The target is bacterial tRNA pseudouridine synthase B, an enzyme that converts a uridine in tRNA to pseudouridine. The sequence shown may cover just one domain.

Target sequence: MLRQHILKHVLSGLVIVDKPQGWTSHDVVAKMRRLAGTRKVGHAGTLDPMATGVLVIGINKATKLLTYIVGTSKTYDATIRLGQSTITDDAEGEIRRAVAALTGEILQVPSSVSAIKVDGERSYARARAGKDVQLAVRPVNILSFDVHRIQSTTDGLLDVEVTVSCSSGTYIRALARDLGTALGVGGHLTALRRTAVGPYGLDRTQTLESLQ

Starting minibinder, 66 residues: QKNSPVIKYNPDDFLKAFRSAAELILEEGGDMPTDEEQDEILEIFGLSDSPDVAKKMKAIVKELQQ

Structure prediction before any mutation:
Amino acid sequence: MLRQHILKHVLSGLVIVDKPQGWTSHDVVAKMRRLAGTRKVGHAGTLDPMATGVLVIGINKATKLLTYIVGTSKTYDATIRLGQSTITDDAEGEIRRAVAALTGEILQVPSSVSAIKVDGERSYARARAGKDVQLAVRPVNILSFDVHRIQSTTDGLLDVEVTVSCSSGTYIRALARDLGTALGVGGHLTALRRTAVGPYGLDRTQTLESLQ
Amino acid sequence: QKNSPVIKYNPDDFLKAFRSAAELILEEGGDMPTDEEQDEILEIFGLSDSPDVAKKMKAIVKELQQ
């Protein structure tokens, strides 16, 4: 009843989806088009296939509202994996100081191998074609960067569990890389979950299963 | 239902995000939001009871239409 009622009442509206891992944002949009019986469906900010969490979907007239949501802040839970070969005995202190240095208004360079479009091309594809691609340095605001847990992995690395609140257009993958660079050990993202987009948190989401 | 109240978004953060979105829409040849759409946007962000935010939002729209 509730699922049918929601679909019947969504002539135009926002649906806040908890995207499962492995799905692209486009996959969710395609599913919503079938469920709502309309092609006029979009989303407010891409989530990569590896990521889970809040994806705001607009249907019919509500697609016009998505742009105002795209520009809002986001909150993420993430796991950043660090190498440990050069971190001193005070690893927690070094990590927390590097995190503090990456908090606030900073500049990001997106990954050259990410699916980031520059002038309508992916940066990786243009580099392989021999074109000189100047990746834009992007000002972002890291509103908060909270470290919850630092844990050794079985293979001698460190996992740092964090919550990040940030401005639109922030690349959490780049933040993980920059943390590792600041510590001299390298870093990358092993888990990512978007917990909020603007006013919408996980408590406002529905799973794809609940919507069927 | 666990989430009953509308969460009030930070007004300054909203106005920054709104300006950025409106500028992008204008750059792409789109239309500024109507008064009715502006009211809907404020409601989404929990700012319907914030007349100073509504006034600043309207001023941004007027500025960008020049």
């Amino acid at each position: 009843m509730l699922r049918q009622h929601i679909l019947k009442h969504v002539l135009s509206g926002l649906v806040i989806v908890d995207k499962p891992q492995g799905w692209t944002s486009h996959d969710v949009v395609a599913k919503m088009r079938r469920l709502a019986g309309t092609r006029k469906v979009g989303h407010a900010g891409t989530l990569d296939p590896m990521a889970t969490g809040v994806l705001v979907i607009g249907i019919n007239k509500a697609t016009k509202l998505l742009t105002y949501i795209v520009g809002t802040s986001k909150t993420y839970d993430a796991t950043i994996r660090l190498g440990q070969s050069t971190i001193t005995d005070d690893a927690e202190g070094e990590i927390r100081r590097a995190v503090a240095a990456l908090t606030g208004e900073i500049l990001q360079v997106p990954s050259s191998v990410s699916a980031i479009k520059v002038d309508g091309e992916r940066s990786y594809a243009r580099a392989r074609a021999g074109k000189d691609v100047q990746l834009a340095v992007r000002p972002v605001n890291i509103l908060s960067f909270d470290v919850h847990r630092i844990q050794s992995t079985t293979d001698g690395l460190l996992d740092v569990e964090v919550t990040v609140s940030c401005s639109s257009g922030t690349y959490i993958r780049a933040l993980a890389r920059d943390l590792g660079t600041a510590l001299g050990v390298g870093g990358h993202l092993t888990a990512l979950r978007r917990t909020a987009v603007g006013p919408y948190g996980l408590d406002r989401t529905q799973t794809l299963e609940s919507l069927q | 239902q666990k989430n009953s109240p509308v969460i009030k978004y930070n007004p300054d953060d909203f106005l920054k995000a709104f300006r950025s979105a409106a500028e992008l829409i204008l750059e792409e040849g789109g239309d500024m939001p109507t008064d009715e759409e502006q009211d809907e946007i404020l409601e989404i962000f929990g700012l319907s009871d914030s007349p100073d935010v509504a006034k600043k939002m309207k001023a941004i729209v007027k500025e960008l239409q020049q």

The site on the target includes a helical stretch bearing K64, L65, T67, Y68, I69 and G71, followed by loop residues T72 and S73. Strand residue L14 and a second segment, including G198, P199 and Y200, complete it. The binder meets this surface with two helices and nearby loops.

All structures and outcomes here are computer predictions, and none has been measured. Each candidate is built from and compared with the reference, the highest-ranking design up to that point.

## Position 41

What happens with I41V in the binder's second helix? Predicted binding is improved, and this candidate becomes the reference. I41 lies against the target's L65 and Y68, while valine, one carbon smaller, keeps only Y68. The side chain remains hydrophobic and suited to an aromatic neighbor, but the loss of a contact does not explain the gain.

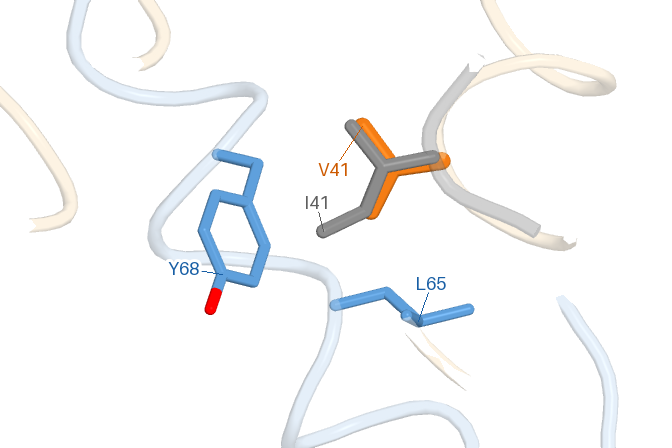
I41V beside target L65 and Y68, with the old side chain in gray, the new one in orange and target residues in blue. Only one of the repeated predictions is pictured each time, with dashes for its possible hydrogen bonds; the text goes by what most predictions agree on, which may be fewer bonds.

## Position 21

How does A21L, in the first helix, fare? It ranks far lower and is dropped. The binder's A21 sits against target T67 and Y68, and with leucine there the model cannot place the binder reliably. The likely reason is space: a methyl group fits where the helix passes close to the target, whereas a larger side chain would push the surfaces apart.

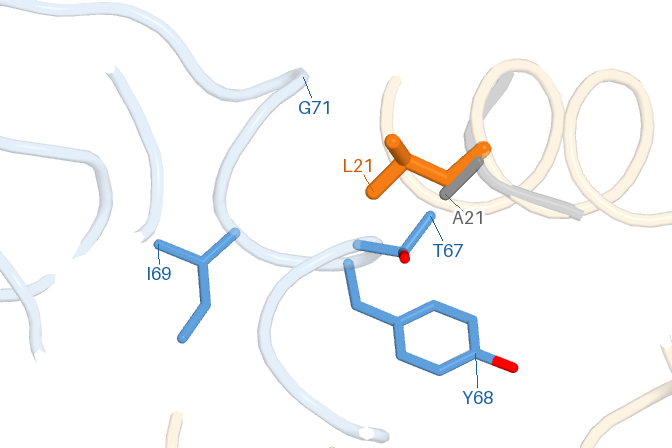
A21L, laid onto the earlier design's pose, with target T67, Y68, I69 and G71.

## Position 25

What does I25T do, one turn along the same helix? Predicted affinity falls, so I25 stays. Isoleucine rests on the target's T67 and Y68, which threonine only grazes. Threonine has a similar branched shape but is shorter and carries a hydroxyl, so it probably covers this patch less well.

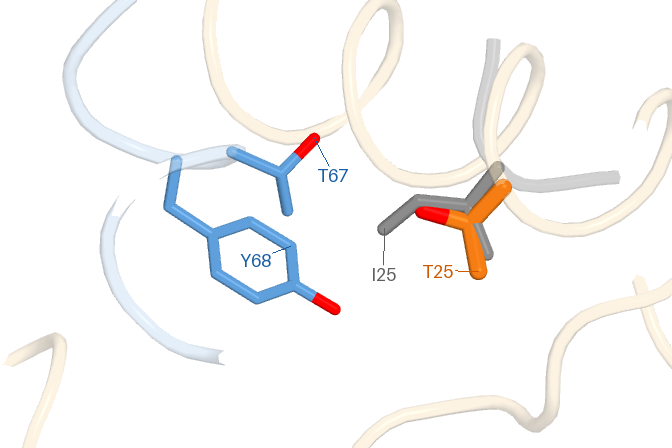
I25T with target T67 and Y68.

## Position 17

What follows from A17K in the first helix? Predicted binding is essentially unchanged, and the substitution is not kept. Alanine touches target T72, whereas lysine lies against G71, and the binder shifts on the site.

The backbones of binder D31 and M32 gain hydrogen bonds to target K64, and binder I44 reaches P199. Meanwhile, binder Y9 leaves G198 and P199, and binder P33 leaves Y68. These gains and losses may roughly cancel.

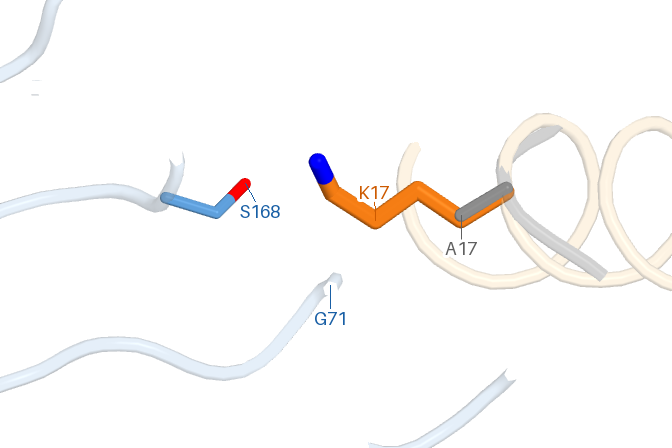
A17K near target G71 and S168, with the old binder laid onto the new pose.

## Position 40

What is the effect of E40D in the second helix? The candidate is expected to be a stronger binder and takes over as the reference. Aspartate keeps the negative charge on a shorter side chain and, like glutamate, touches target L65.

The contacts that change lie elsewhere. The backbone of binder P5 gains a hydrogen bond to target R204, and binder I7 settles against P199 and R204, although binder I44 loses touch with Y200. Closer engagement of the N-terminal loop may account for the gain, but how D40 brings it about is unclear.

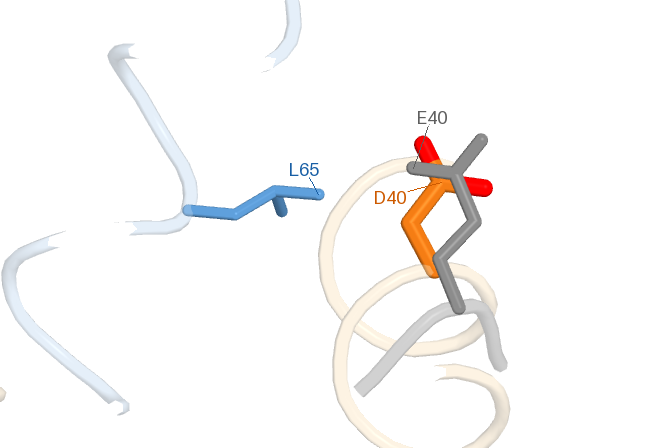
E40D next to target L65.

## Position 17 again

How does A17I compare? It ranks about level with the reference, which retains A17. Isoleucine spans target G71 and T72, where alanine reaches only T72. Elsewhere, contacts disappear between binder I7 and target R204, binder P33 and target Y68, and binder F45 and target I69. There appears to be room for a larger side chain here, though filling it brings no net benefit.

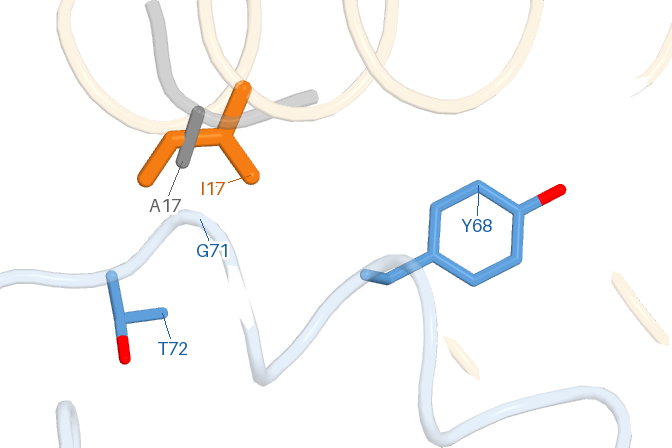
A17I with target Y68, G71 and T72.

## Positions 7, 17 and 22

What do I7P, A17I and A22L do together? Predicted affinity rises, and all three pass into the new reference. In the N-terminal loop, P7 only brushes target P199 and R204, which I7 rested against. In the first helix, I17 again spans G71 and T72, and L22 lightly touches Y68 where A22 had no consistent contact.

Binder S4 now hydrogen-bonds to target R204 through both backbone and side chain, and binder V6 meets P199. Binder P33 loses its hold on Y68, as does binder F45 on P199. Proline restricts the backbone and might favor a loop shape that presents S4 and V6. However, A17I alone was neutral and the other substitutions are not tested separately, so none can take the credit.

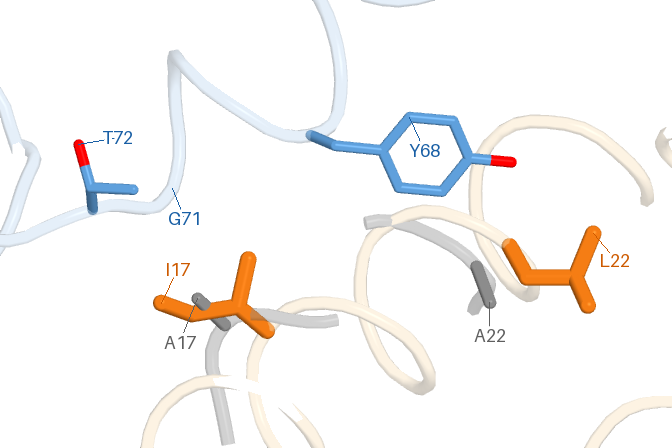
A17I and A22L with target Y68, G71 and T72.

## Position 41 again

What comes of V41I, which restores the starting residue? Predicted binding holds steady, and V41 remains. Isoleucine regains target L65 while keeping Y68. Valine's earlier advantage thus seems to depend on the surrounding design, and the extra L65 contact brings no evident reward in either setting.

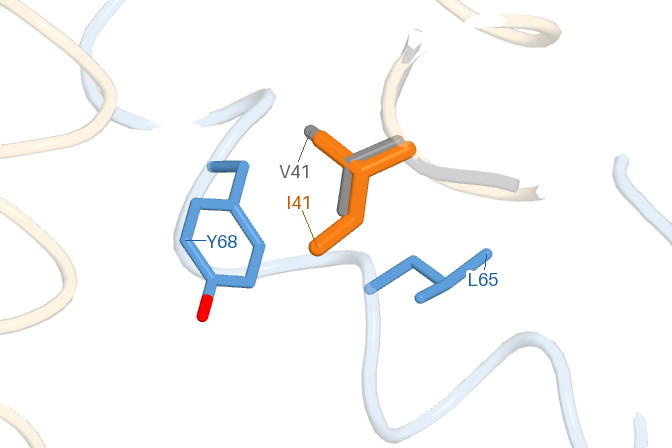
V41I beside target L65 and Y68.

## Position 2

Does K2L, near the binder's N-terminus, make a difference? The ranking hardly moves, and K2 is retained. Both side chains lie against target Q206, suggesting that this contact does not need a positive charge. Farther away, binder L22 settles onto target Y68, while binder A21 loses T67 and binder I25 loses both T67 and Y68.

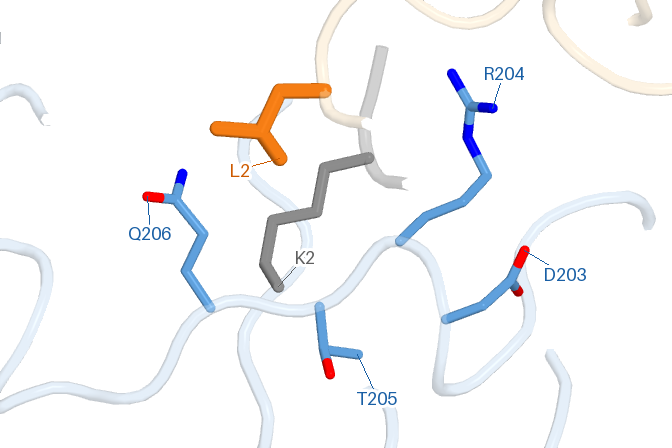
K2L with target D203, R204, T205 and Q206.

## Position 18

Where does F18Y, in the first helix, leave the design? Predicted affinity is much the same, so the reference keeps F18. Either ring rests against target Y68, and the added hydroxyl finds no hydrogen-bond partner on the target. As with K2L, binder L22 gains Y68 while A21 and I25 lose contacts. Seeing this after such different substitutions suggests that the helix has more than one comparable way to sit.

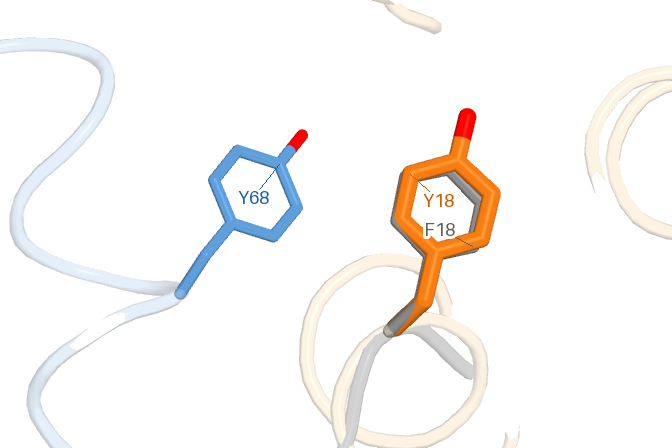
F18Y against target Y68.

## Position 1

What about Q1R at the start of the chain? It is computed to be neutral and is not adopted. Glutamine only skims target R204, while arginine donates a hydrogen bond to the backbone of target T205. A bond at a chain end, which is often mobile and exposed to water, may be worth little.

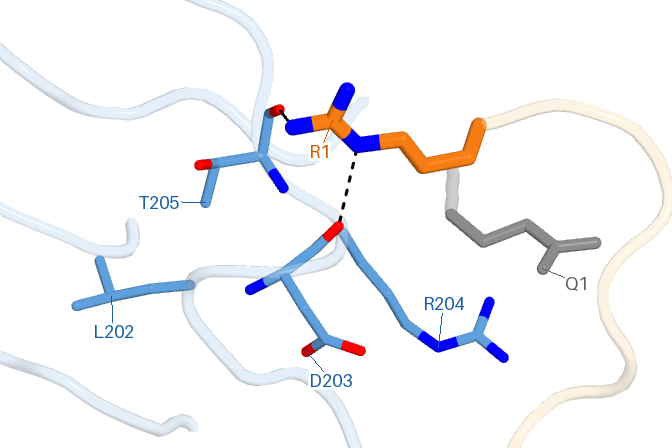
Q1R near target L202, D203, R204 and T205, with the old binder laid onto the new pose.

## Positions 1, 21 and 33

How do Q1R, A21L and P33Q perform in combination? Predicted binding is sharply reduced, and the reference stands. Beforehand, binder Q1 lightly touches target R204, A21 fits against T67 and Y68, and loop residue P33 grazes Y68. Afterward, no dependable bound arrangement emerges.

Crowding by A21L is the most plausible cause, since it produced a similar drop alone and Q1R alone was tolerated. The effect of P33Q cannot be separated out.

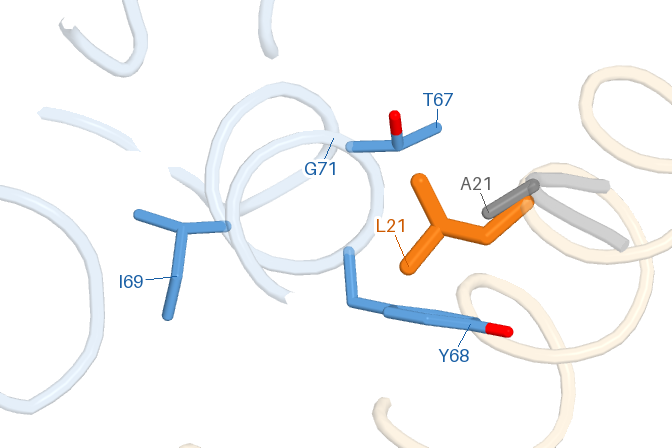
A21L from this candidate, laid onto the earlier design's pose, with target T67, Y68, I69 and G71.

## Valine at position 17

What does I17V change? The candidate ranks alongside the reference, and I17 stays. Valine reaches the same target residues, G71 and T72, with one carbon fewer. Taken with the alanine and lysine results, this suggests that the position is permissive about size and even charge.

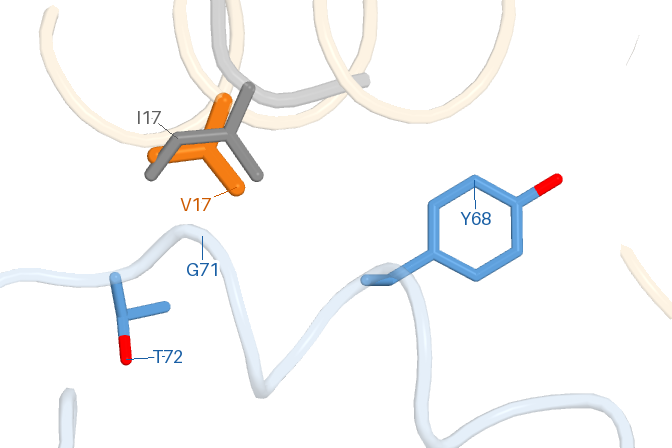
I17V with target Y68, G71 and T72.

## Position 18 again

What is the result of F18L? Predicted binding is effectively unchanged, and the substitution is set aside. Leucine maintains the contact with target Y68, so a nonpolar surface appears sufficient without an aromatic ring. Binder L22 also moves onto Y68, while binder I25 comes away from T67 and Y68.

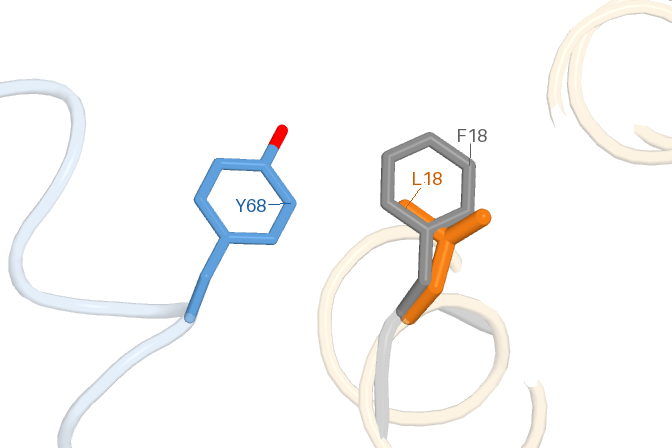
F18L against target Y68.

## Positions 5, 9 and 18

What happens when P5L, Y9K and F18L are combined? This is expected to be a much weaker binder, and none of the substitutions is carried forward. In the reference, the backbone of binder P5 hydrogen-bonds to target R204, and binder F18 touches Y68. Binder Y9 nestles against target T72, G198 and P199, and hydrogen-bonds to the backbone and side chain of S73. The model finds no trustworthy placement for the candidate.

F18L was tolerated alone, which points toward the loop substitutions. Lysine would replace a broad ring and its hydroxyl with a flexible, charged chain, while removing proline could loosen the loop. Either or both could be responsible.

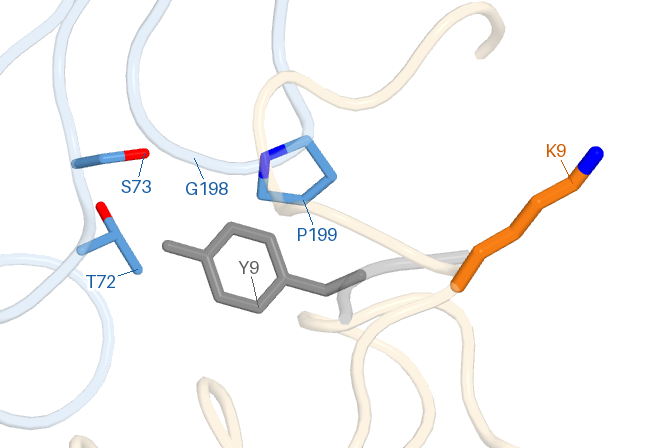
Y9K, laid onto the earlier design's pose, with target T72, S73, G198 and P199.

## The resulting design

The best design overall is the reference formed by adding I7P, A17I and A22L to E40D and I41V. It ranks far higher than the starting design, and its interface is predicted with confidence.

Final sequence: QKNSPVPKYNPDDFLKIFRSALELILEEGGDMPTDEEQDDVLEIFGLSDSPDVAKKMKAIVKELQQ

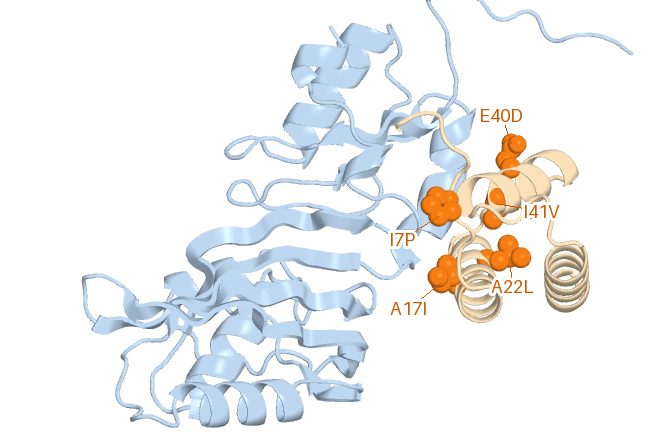
The final complex, with the target in pale blue, the binder in pale orange and side chains that differ from the start as orange spheres.

## What the target asks of a binder

The predictions favor nonpolar coverage around target Y68. On the first helix, that means a small alanine at binder position 21, a hydrophobic residue such as isoleucine at 25, and a ring or leucine at 18. Position 17 accepts varied side chains.

On the second helix, aspartate is preferred to glutamate at 40, and valine or isoleucine serves at 41. Binder I44 and F45 extend the nonpolar surface over target L14, L65, Y68, I69 and T72, and binder E37 forms a salt bridge with K64, though these positions are not varied.

In the N-terminal loop, the favored arrangement has binder S4 and P5 hydrogen-bonding to target R204, V6 against P199 and Y200, and Y9 bridging S73 and P199. Substitutions tried at positions 1 and 2 offer little. The predictions argue against bulk at 21, a shorter polar residue at 25, and replacing P5 and Y9 together.